# Fitting a nanobody to a THUMP-like domain

Greasy side chains benefit from burial, while charged ones resist giving up their water. A binder for this THUMP-like domain-containing protein from Actinomycetes has to handle both, because its strands and loops set valines and aromatic rings among arginines and glutamates.

The target: MAQREARLPWARRFVVTEAMPFNVKRLRAALRDRGVGRLTVKKRGVSIEPDQLRRQLRLKGDASATCVLTRAGSTQVALLVSGP

The starting nanobody: QVQLVESGGGLVQTGGSLRLSCAASGRVNGDLSIGWFRQAPGKEREFVSSIGFGSDRTFYANSVKGRFTISRDNAKNTVYLQMNSLKAEDTAVYYCAALGLYYDDEETTTVRYYWGQGTQVTVSS

Predicted complex (target, then binder):
Amino acid sequence: MAQREARLPWARRFVVTEAMPFNVKRLRAALRDRGVGRLTVKKRGVSIEPDQLRRQLRLKGDASATCVLTRAGSTQVALLVSGP
Amino acid sequence: QVQLVESGGGLVQTGGSLRLSCAASGRVNGDLSIGWFRQAPGKEREFVSSIGFGSDRTFYANSVKGRFTISRDNAKNTVYLQMNSLKAEDTAVYYCAALGLYYDDEETTTVRYYWGQGTQVTVSS
């Protein structure tokens, strides 16, 4: 019982709370609704530049968040995550 | 593991409606965002719609906006895709997906999609 979370040593450090097609306007709105002013951008399989994206988002707020930019099939997607 | 089972596909005439269901089991604490994707013959799997965990914020591909509606019934661990005003170009295998995020070391982030088996939707005139 005590070893239940160790069965997958690389498993599930973060929860994906939102998934959306990548769009700067939509991403900005979602982040501003959450009061996010500091955004960590991670990417996999996309050519979007994180520093350029942060400048385009023009975020204001005191909260922090992480966004993963990736691809699902033919669609670039933005994932908002929470944890640990 | 998360297990996803799609249902509700079938044959329908142009202009018709179908409701797809995605039942989730395995209980990843009920805390995954769920999306619908589709794959037509000879094409890549493409995004259709998603609903977020917690916020229930929804997103739609432009090609389906206004015609498709995604919703969630948390009591049944089920996500629905109501498809109205169906067109021939909506013909595809529809998959639901749950998104998982893993670290496999301190610098690497792995995104995994947990896919269902798919349900065929065929729209004919």

Structures and outcomes here all come from computer prediction, not from experiment. Each mutant is compared with the parent, the best design so far. Edits are always in the nanobody, numbered sequentially rather than by an antibody scheme. CDR1 to CDR3 are its binding loops.

1. What does Tyr103Ile/Tyr113Glu do to CDR3? The starting design has no reliable placement on the target, so neither tyrosine has known partners. Predicted binding is essentially unchanged, and the parent stays. The mutant is equally hard to place, leaving no contacts to interpret.

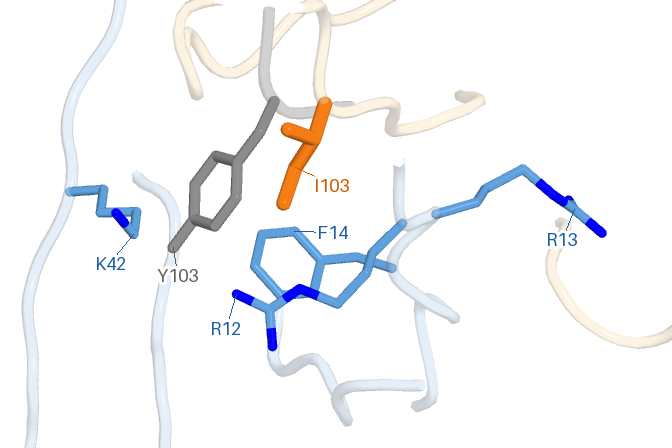
Tyr103Ile near target Arg12, Phe14 and Lys42, with the old side chain gray, the new one orange and the target blue. Here and below, any dashes link polar atoms that lie close in one sampled model; the description keeps to bonds found in a majority of the models.

2. How does Asp31Ser/Tyr113Phe fare? It removes a CDR1 charge and a CDR3 hydroxyl from the same unplaced design. The mutant is a better predicted binder and becomes the parent. A defined complex emerges, with Phe113 against target Thr70 and Ala72, while Ser31 has no consistent partner. A plain ring may suit that small, weakly polar patch, though either edit could be responsible.

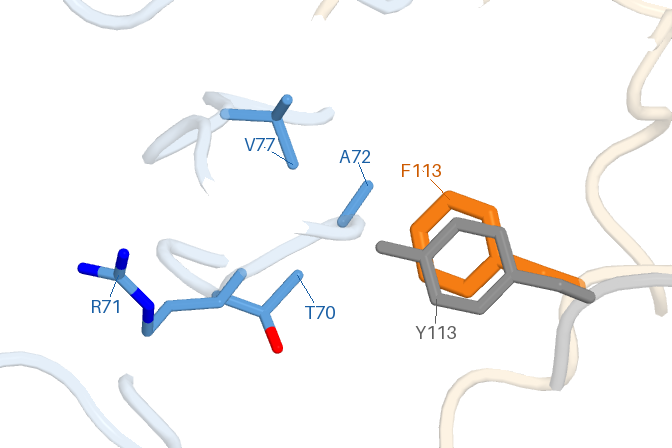
Tyr113Phe beside target Thr70, Arg71 and Ala72.

3. What about Ser33Glu/Phe53Ala/Tyr102Phe? Ser33 hydrogen-bonds to the target backbone at Val16 and Thr17, Phe53 pairs backbones with target Thr17, and Tyr102 lies against target Phe14 and Val81. The edits are predicted to impair binding and are dropped. The placement becomes uncertain. Glutamate may fit poorly against the strand, but the other edits could also matter.

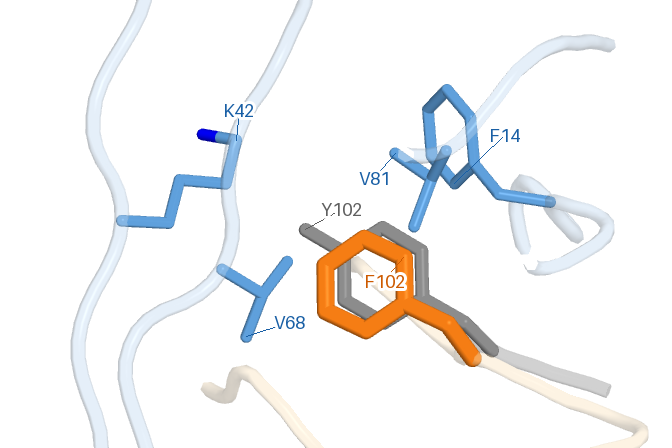
Tyr102Phe near target Phe14 and Val81.

4. Does Ser33Arg/Phe113Ile change the picture? It replaces the same serine, along with the ring resting on target Thr70 and Ala72. This mutant comes out behind in the prediction. It has no dependable placement, perhaps because arginine crowds the strand or isoleucine covers the patch less well.

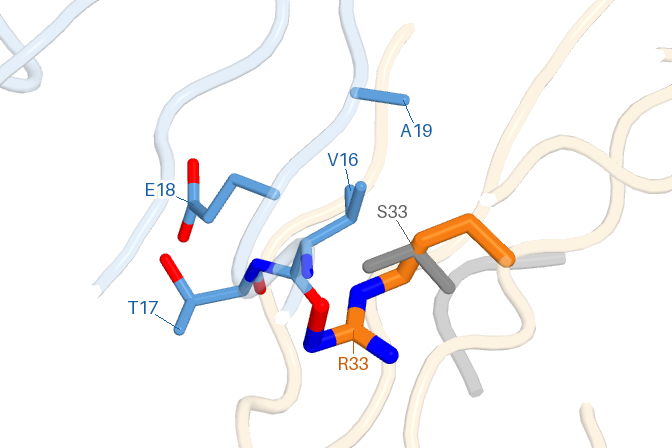
Ser33Arg beside target Val16 to Ala19.

5. And Arg27Leu/Ser33Arg? The backbone-binding serine now changes alongside Arg27, a CDR1 residue with no regular target contact. The pair is computed to be strongly unfavorable, and the complex is again poorly defined. Every long, charged replacement at 33 so far accompanies a setback, suggesting limited room, although none is tested alone.

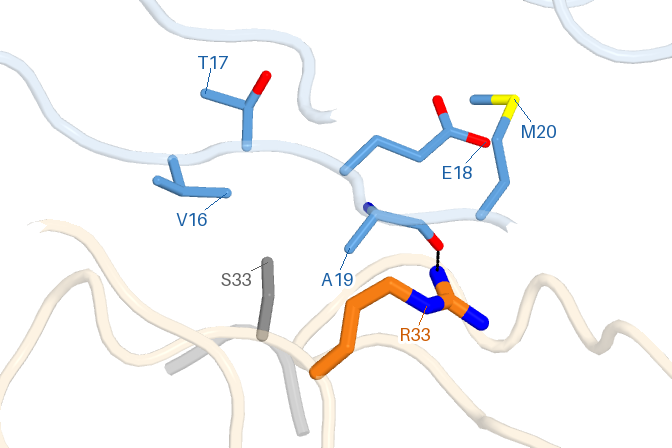
Ser33Arg beside target Val16 to Met20.

6. Where does Ser55Pro/Tyr103Asn/Asp104Gln lead? Ser55 grazes target Glu18, Tyr103 brushes target Ala11 and Arg12, and Asp104 leans on target Phe14 while forming a salt bridge with Lys42. The result is a poorer predicted binder, with no trustworthy placement. Neutral glutamine cannot keep that salt bridge, which is one plausible cost.

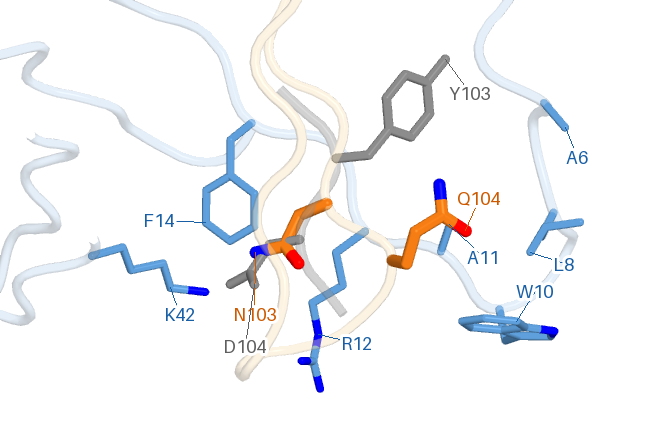
Tyr103Asn and Asp104Gln near target Arg12, Phe14 and Lys42.

7. What happens with Ser33Ala/Ser55Val/Leu101Val? Ser33 bonds to the target backbone, Ser55 skims target Glu18, and Leu101 only lightly meets target Arg13 and Phe14. The trio is predicted to improve binding and is kept. Ala33 and Val101 pair backbones with target Val16 and Phe14, respectively. Val101 also nestles against target Val16 and Val81, and Val55 against Glu18. Compact side chains probably let the main chains approach, and the serine hydroxyl at 33 appears dispensable.

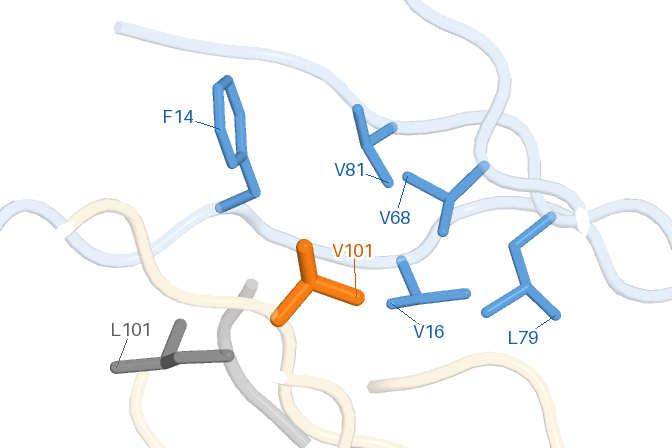
Leu101Val among target Phe14, Val16 and Val81, with the old binder overlaid on the new pose.

8. What comes of moving an acid with Tyr103Glu/Asp105Ser? Tyr103 now pairs backbones with target Arg12 and rests on Phe14 and Lys42, while Asp105 lies on target Trp10 and bonds to its backbone. The mutant comes out ahead in the prediction and takes over as parent. Glu103 keeps the backbone bond and adds salt bridges to target Arg12 and Lys42. That charge match likely outweighs Ser105's fainter contact with the tryptophan.

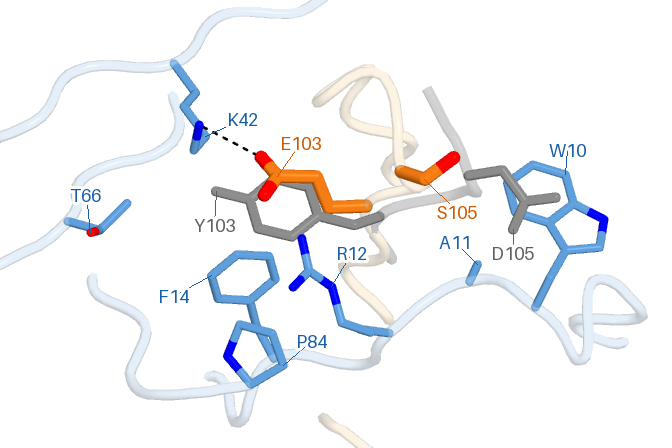
Tyr103Glu and Asp105Ser near target Trp10, Arg12 and Lys42.

9. How does the interface respond to Ser50Lys/Arg112Thr? Ser50 hydrogen-bonds to the backbone of target Ala19, and Arg112 just reaches target Arg4. The mutant is a much poorer predicted binder and cannot be placed with confidence. Lysine is probably too long for the serine's close approach, though its effect is not isolated.

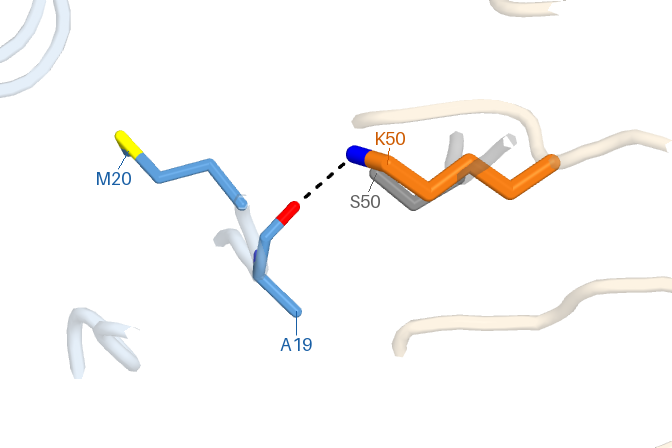
Ser50Lys beside target Ala19 and Met20.

10. What does Leu99Ile/Gly100Leu/Thr110Gln bring to CDR3? Leu99 sits against target Leu79, and the other two have no lasting contact. The combination is computed to be favorable and is carried forward. The binder shifts, costing Ala33 its backbone bond. Ile99 keeps its partner, Gln110 grazes target Arg44, and Leu100 settles against target Trp10 and Arg13. Adding a nonpolar side chain where glycine had none may explain the gain.

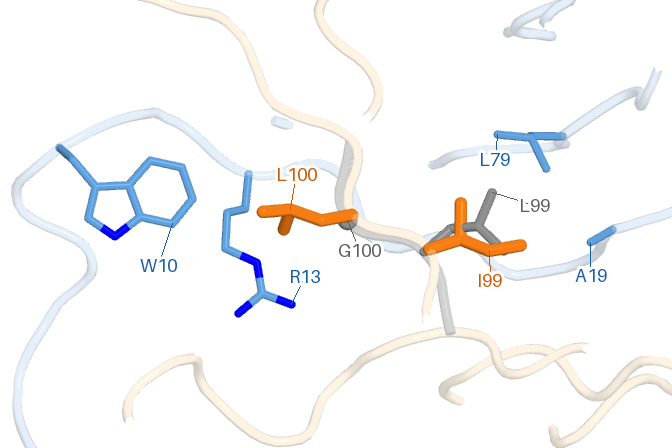
Leu99Ile and Gly100Leu with target Trp10, Arg13 and Leu79.

11. What is the effect of Val28Ile/Leu32Phe/Gly52Ser? The first two residues brush target Arg13, and Gly52 skirts target Val16 to Glu18. Predicted binding improves, making this the new parent. Ser52 rests on target Thr17 and bonds to its backbone, while Ile28 and Phe32 touch little or nothing. Binder Ser31 replaces Phe53 as the backbone partner of target Val16. A closer fit along the strand seems the likeliest reason.

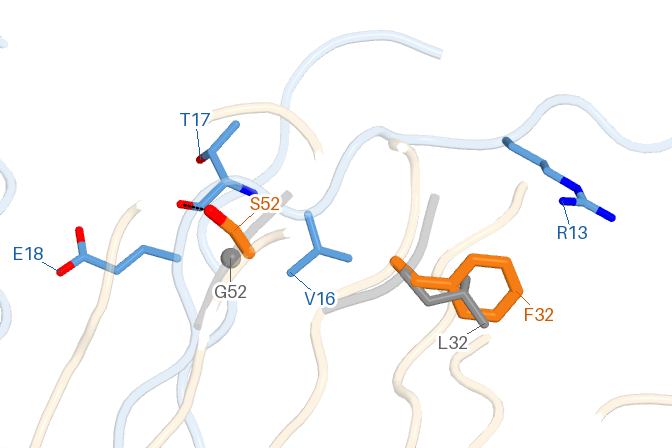
Gly52Ser and Leu32Phe near target Arg13, Val16 and Thr17.

12. How does Ser31Ile/Arg57Ser compare? Ser31 contacts target Arg13 as well as the Val16 backbone. Arg57 lies against target Glu18 and Arg34, close to the latter's like charge. The mutant falls far behind in the prediction. Ser57 hydrogen-bonds to target Glu18, but Ile31 disengages, and framework Phe47 leaves target Ala19 and Met20. Those losses apparently outweigh any relief from repulsion.

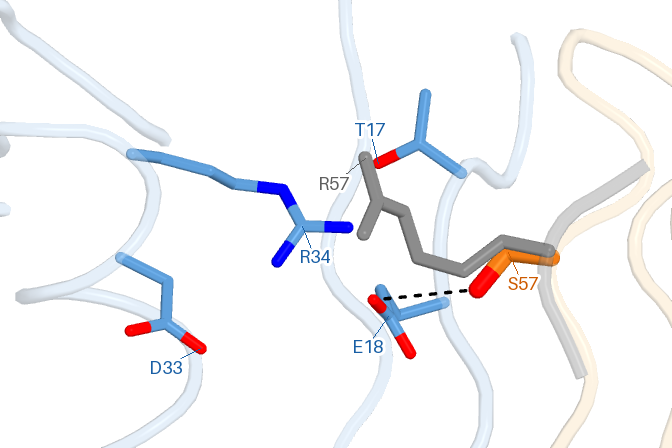
Arg57Ser near target Glu18 and Arg34.

13. What follows from Ser31Arg/Leu100Pro? Both old residues lean on target Arg13, and Ser31 also holds the Val16 backbone. The edits are computed to be unfavorable. The binder moves, Pro100 and Ala33 pair backbones with target Val16, and Arg31 merely skims Val15. Giving up the packing on target Arg13 may cost more than the new bonds repay.

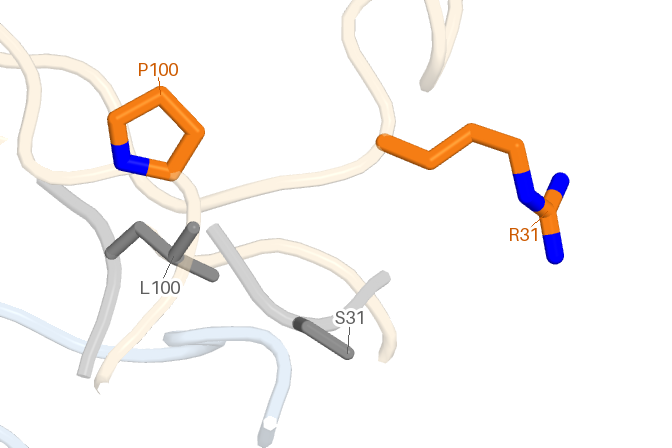
Leu100Pro and Ser31Arg, with the old binder overlaid on the new pose and no target residue near enough to draw.

14. Does Asn29Leu/Val55Ile make a difference? Asn29 lightly touches target Arg13, and Val55 rests on target Thr17. The pair is predicted to impair binding sharply. Neither new residue holds a contact, and binder Phe47 slips off target Ala19. Extra bulk may disturb the loops, but the contacts do not explain so large a drop.

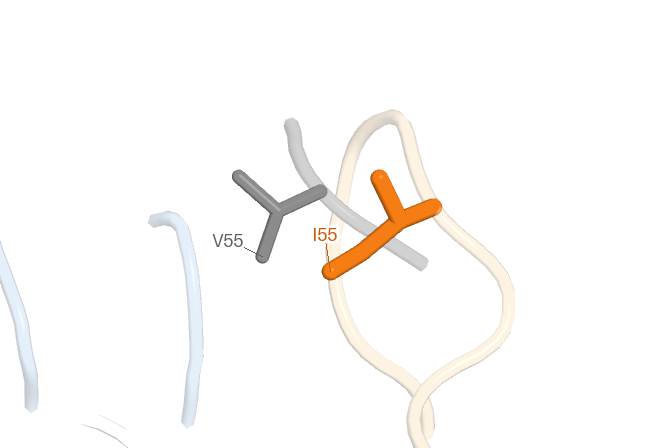
Val55Ile, with the old binder overlaid on the new pose and no target residue near enough to draw.

15. What of Ser31Leu/Phe59Met/Glu103Asp? Ser31 pairs backbones with target Val16, Phe59 spans target Glu18, Met20, Pro21 and Arg26, and Glu103 forms a salt bridge with target Arg12. This is a poorer predicted binder. Leu31 keeps the backbone bond, but Met59 retains only target Met20 and Arg26, and Asp103 loses the salt bridge. The ring's breadth and the glutamate's reach may both matter.

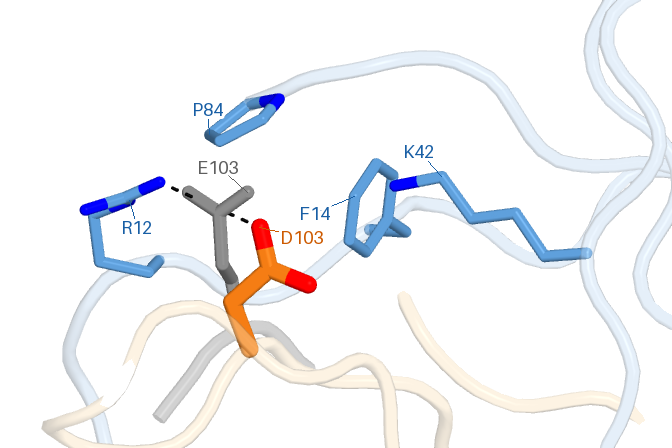
Glu103Asp near target Arg12, Phe14 and Lys42.

16. How does Ser52Gln/Asp104Phe turn out? Ser52 bonds to the backbone of target Thr17, and Asp104 now only grazes target Trp10. The mutant is computed to be markedly unfavorable. Gln52 bonds to target Ala19 instead, and Phe104 covers target Trp10 and Ala11. Despite new salt bridges elsewhere, binder Phe47 loses target Ala19 and Met20, suggesting that the larger side chains unseat the framework.

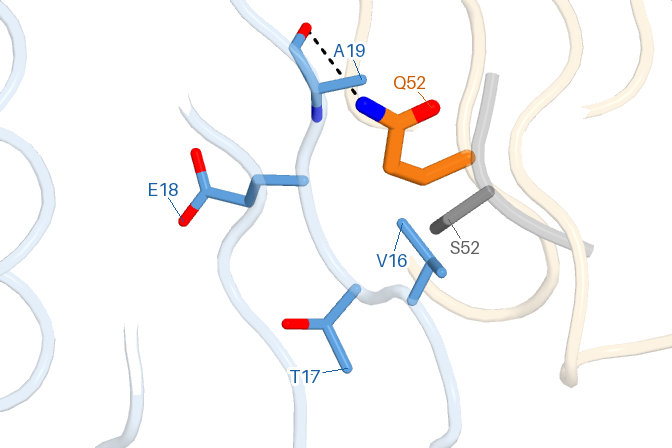
Ser52Gln along target Val16 to Ala19.

The best design is mutant 11, which also carries the edits of mutants 2, 7, 8 and 10. It has a confidently modelled interface and is a far better predicted binder than the start.

Its sequence: QVQLVESGGGLVQTGGSLRLSCAASGRINGSFAIGWFRQAPGKEREFVSSISFGVDRTFYANSVKGRFTISRDNAKNTVYLQMNSLKAEDTAVYYCAAILVYEDSEETTQVRFYWGQGTQVTVSS

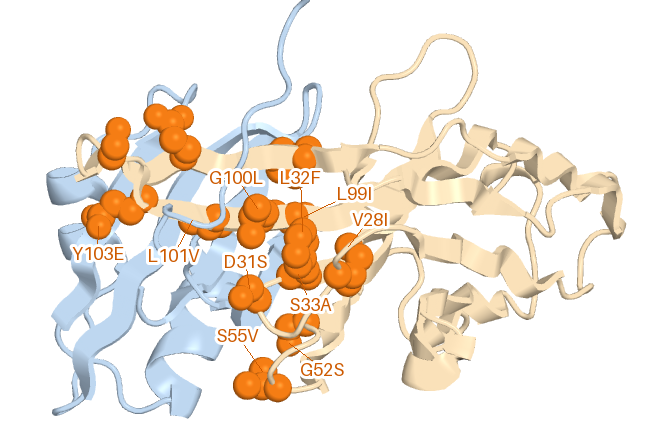
The final complex, with the target pale blue, the binder pale orange and side chains changed from the start as orange spheres.

The predictions favor a binder that follows the target's backbone from Arg12 to Ala19. Binder residues 31, 101 and 103 hydrogen-bond to it through their main chains, as do the small serines at 50 and 52, with a compact alanine at 33. Glu103 also supplies an acid long enough to reach target Arg12.

Nonpolar packing completes the modelled interface. Ile99, Leu100 and Val101 cover target Leu79, Arg13 and the Phe14/Val16/Val81 patch, respectively. Phe113 sits on target Thr70 to Ala72, and the rings of Phe47 and Phe59 lie around target Met20 and Pro21.

The predictions argue against long or charged side chains at 33, 50 and 52, extra bulk at 31 and 55, a shorter acid at 103, and changes that pull Phe47 off the target. Since every mutant combines edits, each single-position preference remains an inference.